Designing an antibody Fv against a Marinilactibacillus DUF2922 domain-containing protein

Target sequence, possibly one domain of the protein: MSTTLELRFKTGEGKSKTLGISQPVMGLDSEVVEAAMQKVVDQNMFEKEGVNLFESIKGARYVTRTVDELFETE

Starting Fv: VH: QVQLQESGGDLVKPGGSLRLSCAASGFTFSSYDMNWVRQAPGKGLEWLSSIDGESGATNYADSVKGRFTISRDNAKNSLYLQMNSLRAEDTAVYYCARDKDPDPWVQILAYWGQGTLVTVSS VL: QSALTQPPSASGSPGQSVTISCTGTSSDDIRYFYVSWYQQHPGKAPKLMIYEDDQRPSGVPDRFSGSKSGNTASLTVSGLQAEDEADYFCSSGTFDDDLVFGGGTKLTVL

Backbone model:
């Protein structure tokens, strides 16, 4: 079982960017996550050729993948 | 069936120029970002550049910025790399590669051509 | 631009398991980025084996598995077979929107 916290942003050109945080702290409130993402936006330290790479917040989600094994012969 | 075929690799002298092409088929070319990656003989992989499918926005590794230009012609299903001011360290096999999906935040290179050899030597 | 760190070589006997590591730097900390793994046989193009840290593309055997903990990603090859002898490269994004590769690991099956 693995869980990733995906943080989705838009660039200054409107393209989507996603950070994938492995083994995240679970159960974070949406407001806490949004505030942390807003700090990334406010830092404004990632720019390429005049385009802000983390211009605005698009969203966040936990993504969990599991296997439910139906049978195994050994 | 996704196919990518590079061409244009040749022997050139230092300071020279060369234009590589990549012919694409089996998918909607304009929907996907395309990439150039090179591999010097006996060495590892080095990502060089990408170009967005719709917007044409480009990105370059520092090692080639200002010397190499990526471009695409969506009507011809073709990707290009114009290489100027070539140096001996640019000697490598050059691959074109397609991203897995249209909208990742990181490039996941799911499909690769077979490569074209560029040799820069006196 | 910073490279990801991989051991230059790894080895195992047929049927055994081998784990290849991929460690980020302070400037290219992979904790915050999805990691992919590529297999390359001599004279051939790389082939995507793992994406999004632990996902296998269709057609890749389940004896190939990926994981990531902190700033280190791992590729594990179980049930080693002769055809697994190849070079293996990890890759990651960066905050500057670049793609970077590890230096590669030559896997030998003894």
């Amino acid at each position: 079982m693995s869980t990733t916290l995906e943080l989705r942003f838009k660039t200054g050109e409107g393209k989507s960017k996603t950070l994938g945080i492995s083994q995240p702290v679970m159960g974070l409130d949406s407001e806490v996550v949004e505030a942390a993402m807003q700090k990334v936006v406010d830092q404004n330290m990632f720019e390429k050729e005049g385009v802000n790479l983390f211009e605005s917040i698009k969203g966040a989600r936990y993504v969990t993948r599991t296997v439910d094994e139906l049978f195994e012969t050994e | 069936q996704v196919q990518l075929q590079e061409s244009g690799g040749d022997l050139v002298k230092p300071g020279g120029s060369l234009r590589l092409s990549c012919a694409a088929s089996g998918f909607t070319f304009s929907s996907y970002d395309m990439n150039w990656v090179r591999q010097a003989p006996g060495k590892g992989l080095e990502w060089l550049s990408s170009i967005d499918g719709e917007s044409g926005a480009t990105n370059y590794a520092d090692s080639v910025k200002g010397r190499f230009t990526i471009s695409r012609d969506n009507a011809k299903n073709s990707l290009y790399l114009q290489m100027n001011s070539l140096r001996a360290e640019d000697t490598a096999v050059y691959y074109c590669a397609r991203d897995k999906d249209p909208d990742p935040w990181v490039q996941i290179l799911a499909y690769w051509g077979q490569g074209t050899l560029v040799t820069v030597s006196s | 631009q910073s490279a990801l760190t991989q051991p230059p070589s790894a080895s195992g006997s047929p049927g055994q398991s081998v784990t290849i590591s991929c460690t980020g730097t302070s400037s290219d900390d992979i904790r915050y980025f999805y990691v992919s793994w590529y297999q390359q046989h001599p004279g051939k193009a790389p082939k995507l084996m793992i994406y999004e840290d632990d996902q296998r593309p269709s057609g890749v055997p389940d004896r190939f598995s990926g994981s990531k903990s902190g700033n280190t990603a791992s590729l594990t090859v179980s049930g080693l077979q002769a055809e697994d002898e190849a070079d293996y490269f990890c890759s990651s994004g960066t905050f500057d929107d670049d793609l970077v590769f590890g230096g590669g690991t030559k896997l030998t099956v003894l």

The site is a set of target strands, including K15 to G20, with neighbouring loops that carry F46, L53 and F54. At the start, light-chain Y32 hydrogen-bonds to target G20, backbone to backbone, and light-chain F33 and F95 rest on target L19. Heavy-chain W105 lies against target T18, while acidic residues of the Fv pair with target R8, K15, K17, K48 and R65.

All structures and binding changes here are computed predictions, not observations. Numbering is sequential along each chain, and residues without a chain label are the target's. Each step modifies the best design so far, called the reference.

1. The light-chain Y32K and F33L variant is predicted to bind less tightly than the reference. It has no reliable pose, so its contacts are unknown. A lysine could in principle keep the backbone bond to G20, which suggests a side-chain cost, perhaps poorer cover of L19, but the two changes cannot be separated.

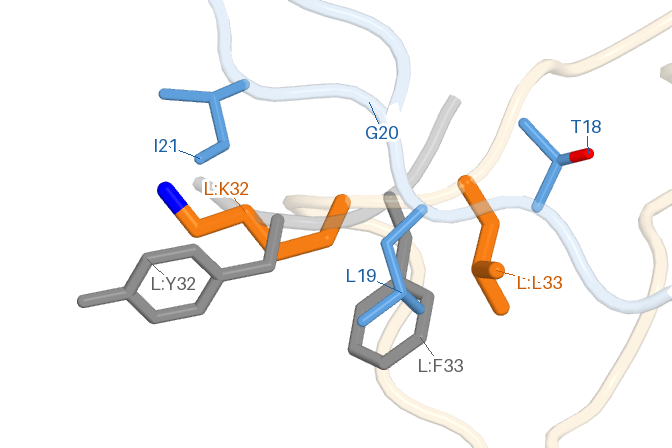
Light-chain Y32K and F33L beside target T18 to I21, with old side chains gray, new ones orange and target residues blue. Each close-up shows one of several predicted models, with close polar atoms joined by dashes; the text goes by what most predictions agree on, which may be fewer bonds.

2. The binder with heavy-chain D103L and light-chain F33Y is expected to underperform the reference. Its placement is uncertain. Leucine cannot replace the aspartate's salt bridge to R8, and tyrosine adds a polar hydroxyl to the ring that sat on L19. Either could be responsible.

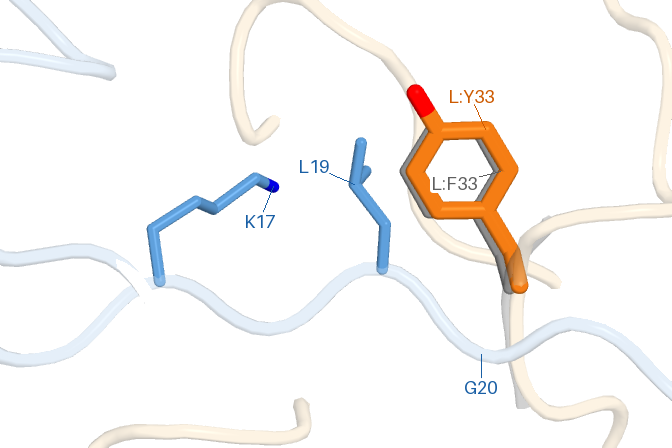
Light-chain F33Y with target K17, L19 and G20.

3. After light-chain F33W, the binder is predicted to bind tighter, and it becomes the reference. The indole rests on L19 as the phenyl did, plausibly covering more of it. Elsewhere, heavy-chain W105 gains G59 and A60, and heavy-chain A57 reaches G14. Light-chain F95 leaves L19, and the salt bridges from light-chain D97 to K17 and light-chain D98 to K48 are lost, so the benefit may reflect a wider resettling.

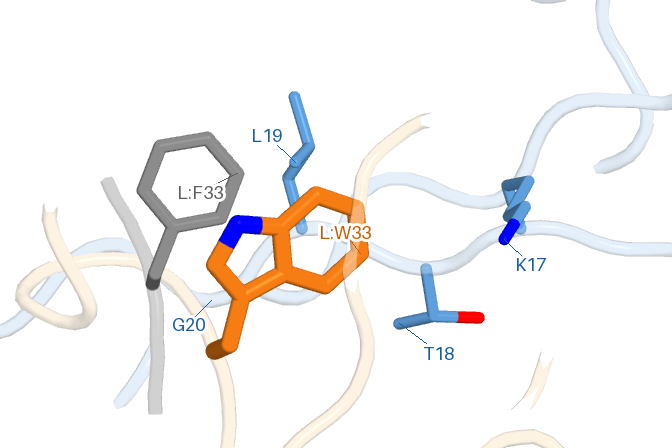
Light-chain F33W along the target strand from K17 to G20.

4. With heavy-chain D52Y and A57E, binding is expected to decrease relative to the reference. The aspartate paired with K15, whereas the tyrosine only grazes it. The glutamate trades alanine's packing on G14 and K15 for a salt bridge to K10. Among other rearrangements, heavy-chain S50 loses its hydrogen bond to K15, so poorer engagement of that lysine is a likely cost.

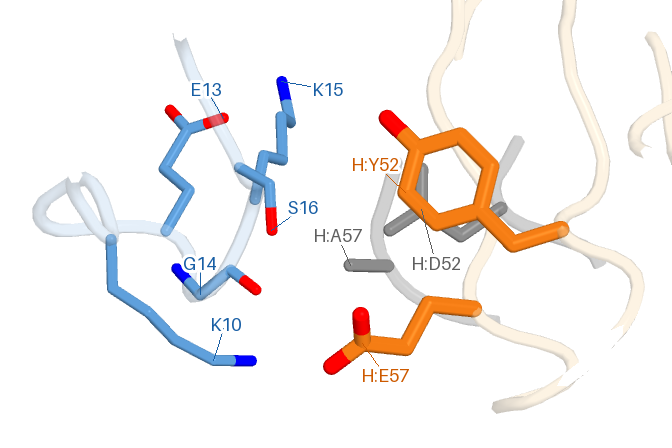
Heavy-chain A57E and D52Y near target K10 and E13 to S16.

5. Consider light-chain Y32F and D98E, which together sharply worsen predicted binding. No dependable pose emerges. Removing the hydroxyl need not disturb the backbone bond to G20, while lengthening the acid could upset its salt bridge to K15, but this pair alone cannot assign the loss.

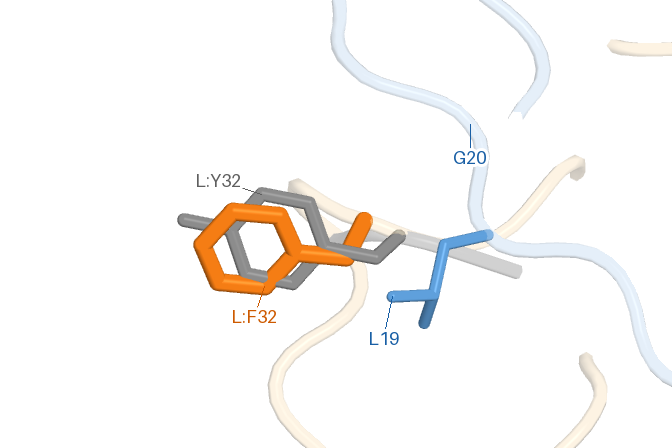
Light-chain Y32F beside target L19 and G20.

6. The heavy-chain A57W variant is computed to bind about as tightly as the reference, and is not kept. Alanine touched G14 and K15; tryptophan spans E13, K15 and V51. Heavy-chain D33 gains a salt bridge to K15, but those from heavy-chain K65 to E49 and heavy-chain D103 to R8 disappear. Gains and losses seem to cancel.

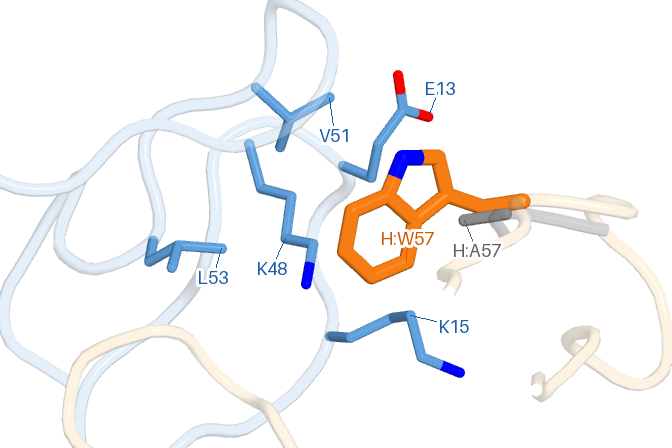
Heavy-chain A57W among target E13, K15, K48, V51 and L53, with the old binder laid onto the new pose.

7. The binder with heavy-chain D103E and light-chain W33L falls short of the reference in predicted binding. It cannot be placed with confidence. The acid that paired with R8 grows longer, and the side chain on L19 shrinks. Both designs with leucine at light-chain 33 lose ground, hinting that a ring is preferred, though each carries a second change.

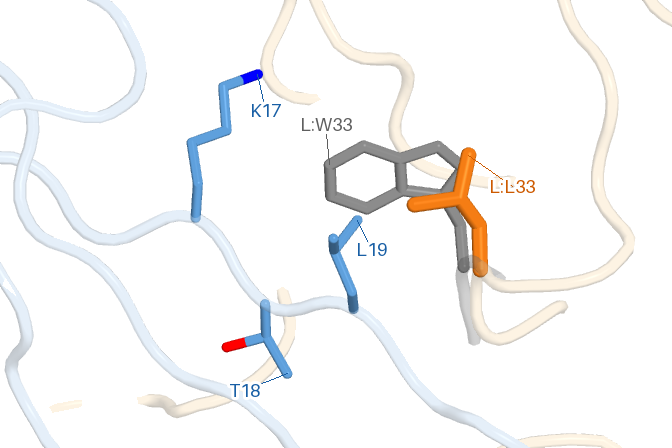
Light-chain W33L with target K17, T18 and L19.

8. After light-chain D98E alone, the binder is predicted to bind far more loosely. Again the pose is unresolved. The charge is unchanged, so the likely problem is geometry: in this reference, the salt bridge to K15 may need aspartate's shorter reach. This change would be enough to account for step 5.

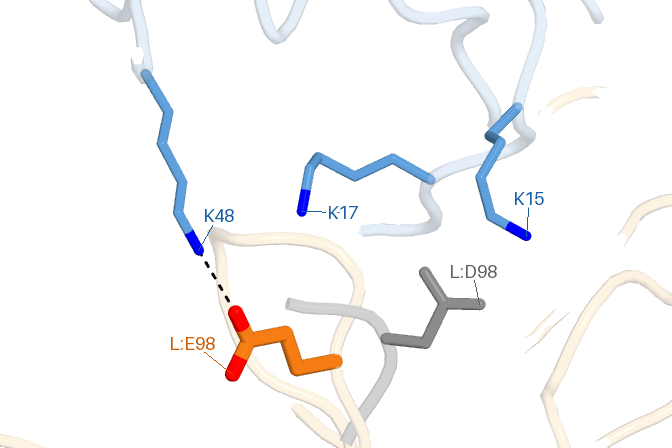
Light-chain D98E near target K15, K17 and K48.

9. With heavy-chain Q107D and light-chain Y34F, binding is expected to increase, and both changes enter the reference. The light-chain ring gives up its hydrogen bond to E6, stays against T4 and E6, and adds G20. Neither residue at heavy-chain 107 makes a lasting contact, although extra negative charge may suit this lysine-rich site. The hydroxyl is dispensable, but which change helps is unclear.

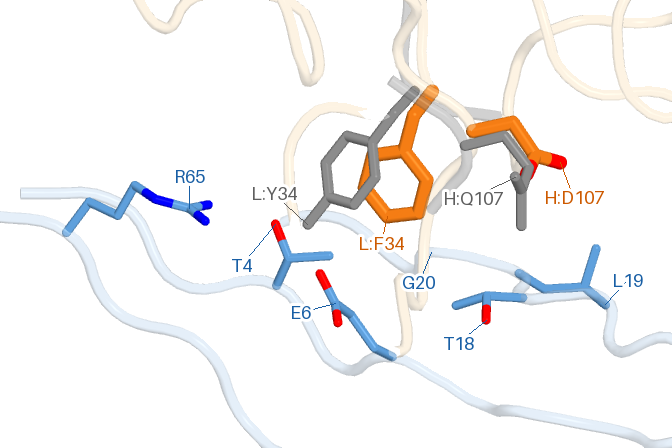
Light-chain Y34F and heavy-chain Q107D with target T4, E6, T18 to G20 and R65.

10. Consider heavy-chain N59R and W105Y, which greatly weaken modelled binding. There is no trustworthy pose to inspect. The tryptophan lay across E6, R8, G59, A60 and R61, with a backbone hydrogen bond to T18, and tyrosine probably cannot fill that space. Arginine also puts a positive charge where asparagine touched K15, so both changes are suspect.

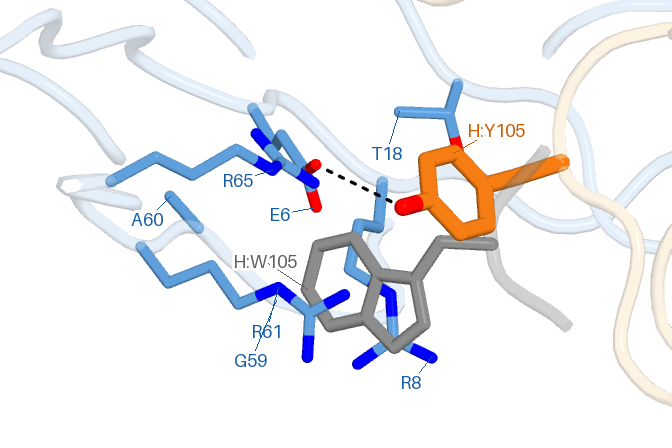
Heavy-chain W105Y amid target E6, R8, T18, G59 to R61 and R65.

11. The heavy-chain D52L and light-chain D97P variant is predicted to bind more tightly than the reference, and replaces it. Leucine stays against K15 without the salt bridge, and proline loses a backbone hydrogen bond to K17, now merely brushing it. Those local losses do not explain the gain. Compensation may, since heavy-chain D107 now pairs with K15, while light-chain D98 leans on K15 and pairs with K17.

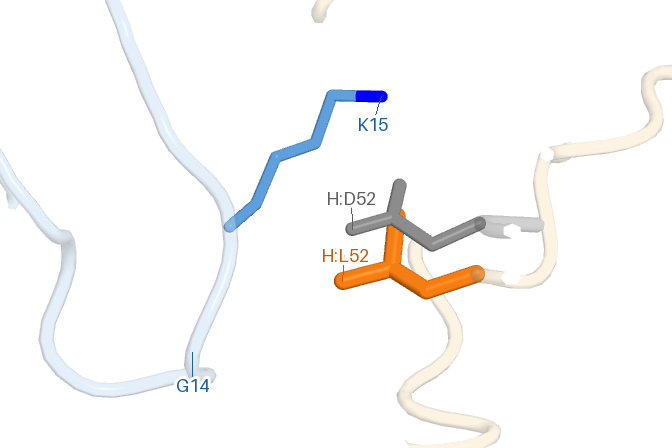
Heavy-chain D52L beside target G14 and K15.

12. The binder with heavy-chain P104Q and light-chain Y32N is expected to underperform the reference by a wide margin. Asparagine keeps the backbone bond to G20 and adds I21, but the pose shifts. Glutamine touches S16 in place of proline's backbone hydrogen bond to R8. Heavy-chain D103 loses its salt bridges to R8 and K58, and heavy-chain W105 its bond to T18. The proline may be holding CDR-H3 in shape.

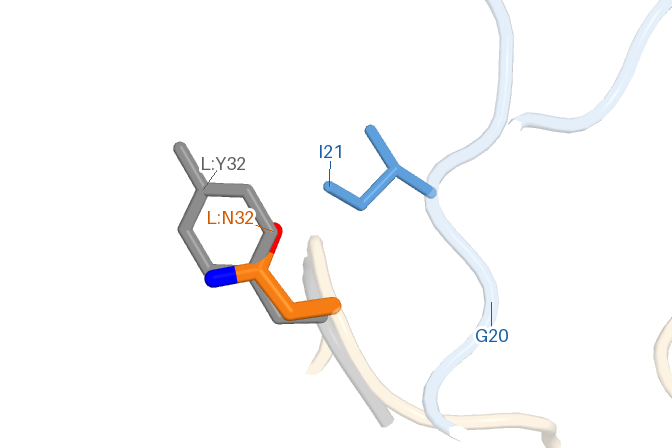
Light-chain Y32N by target G20 and I21, with the old binder laid onto the new pose.

13. After heavy-chain L52F and D107S, the binder is predicted to bind more loosely. Phenylalanine touches K15 as leucine did, but serine gives up the salt bridge to it, and light-chain D98 lets go of K15 too. New heavy-chain contacts with G14 apparently do not make up for the lost charge pairing.

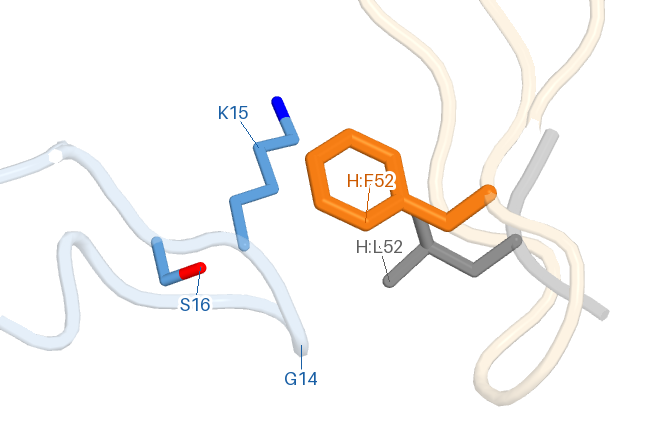
Heavy-chain L52F with target G14, K15 and S16.

14. With heavy-chain W105Y and D107E, binding is expected to drop steeply relative to the reference. The pose is uncertain. The broad indole contact is given up again, and the acid serving K15 is lengthened. Two large losses now share heavy-chain W105Y, which implicates it without isolating it.

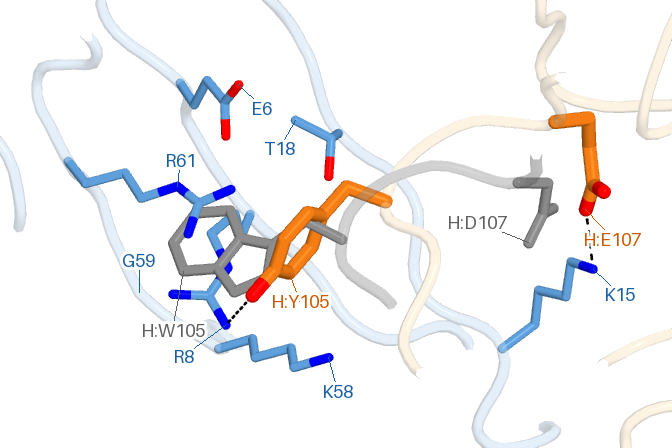
Heavy-chain W105Y and D107E with target E6, R8, K15, T18, K58, G59 and R61.

15. Consider light-chain G93D and F95M, which improve predicted binding and are carried forward. Where glycine had no stable contact, aspartate forms a salt bridge to K17. Methionine loses phenylalanine's backbone hydrogen bond to K17 but adds L53 to F46 and F54, perhaps because a flexible chain fits this hydrophobic patch better. Either could drive the gain, which comes despite light-chain D96 losing its bridge to K48.

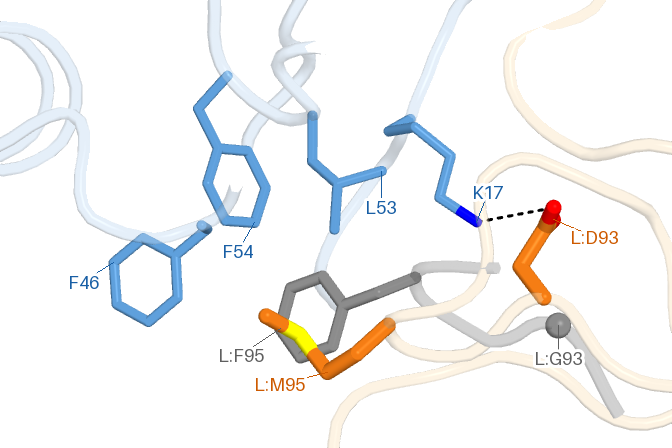
Light-chain F95M and G93D with target K17, F46, L53 and F54.

16. The light-chain W33F and D98E variant is computed to bind more tightly, and becomes the reference. Phenylalanine keeps K17 and L19 but releases T18 and F54. Light-chain D96 regains K48, while light-chain D93 loses its bridge to K17. Unlike in step 8, light-chain D98 has no bridge to K15 to lose, and both acids simply sit near the like-charged E49. That may be why glutamate is now tolerated, though the contacts do not clearly explain an improvement.

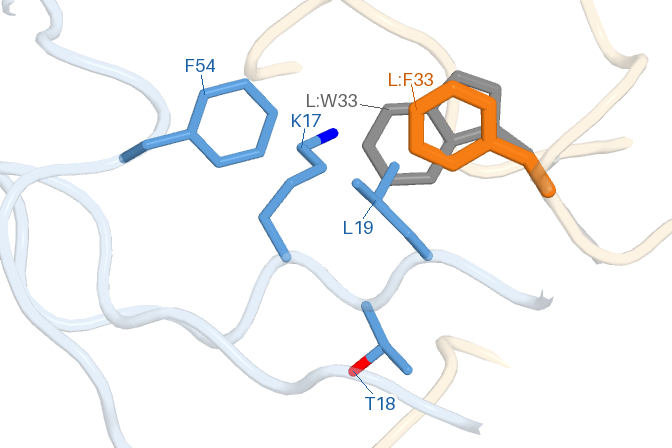
Light-chain W33F with target K17, T18, L19 and F54.

17. The binder with light-chain F33W and Q55W is predicted to underperform the reference. The first tryptophan recovers T18 and F54. The second scarcely reaches R65, which glutamine both touched and hydrogen-bonded, and the salt bridge to R65 passes from light-chain E52 to light-chain D54. Disturbing that polar cluster is a plausible cost, but the change at light-chain 33 may contribute.

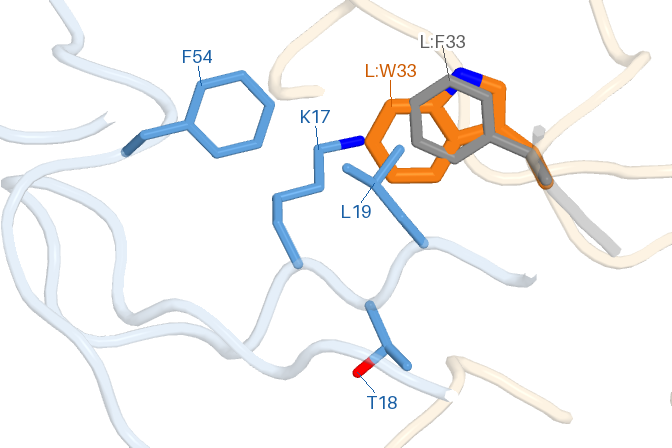
Light-chain F33W with target K17, T18, L19 and F54.

The best design is that of step 16, with far better predicted binding than the start. It carries heavy-chain D52L and Q107D, and light-chain Y34F, G93D, F95M, D97P and D98E.

Final Fv: VH: QVQLQESGGDLVKPGGSLRLSCAASGFTFSSYDMNWVRQAPGKGLEWLSSILGESGATNYADSVKGRFTISRDNAKNSLYLQMNSLRAEDTAVYYCARDKDPDPWVDILAYWGQGTLVTVSS VL: QSALTQPPSASGSPGQSVTISCTGTSSDDIRYFFVSWYQQHPGKAPKLMIYEDDQRPSGVPDRFSGSKSGNTASLTVSGLQAEDEADYFCSSDTMDPELVFGGGTKLTVL

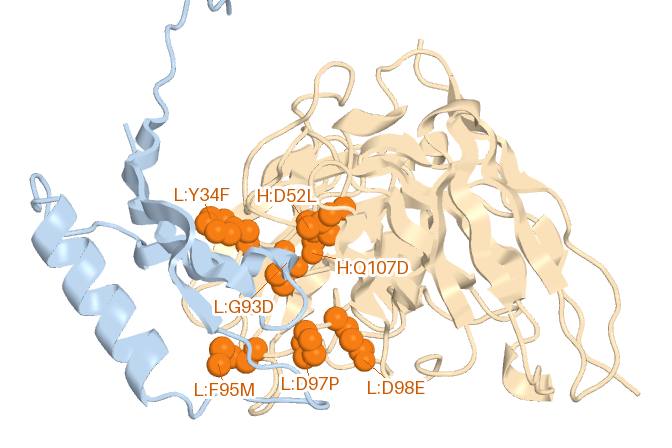
The whole final complex, with the target pale blue, the binder pale orange and side chains that differ from the start as orange spheres.

The predictions favor a CDR-H3 that keeps heavy-chain D103 and P104 against R8, a broad indole at heavy-chain 105 across E6, R8 and G59 to R61, and an aspartate at heavy-chain 107 for K15. With that aspartate present, heavy-chain 52 can be leucine.

They also favor aromatic residues along CDR-L1: light-chain Y32 with its backbone bonded to G20, phenylalanine or tryptophan at light-chain 33 over L19 depending on the background, and light-chain F34 against T4 and E6. Nonpolar light-chain M95 and P97 suit the patch formed by F46, V51, L53 and F54, while light-chain D96, E52 and Q55 supply polar partners for K48 and R65.

The predictions argue against shrinking heavy-chain W105, replacing heavy-chain P104, stripping K15 of acidic partners, crowding R65, or lengthening an aspartate that already makes a salt bridge. Most of that evidence comes from paired changes, and it depends on context: light-chain D98E is very costly in one background yet belongs to the best design.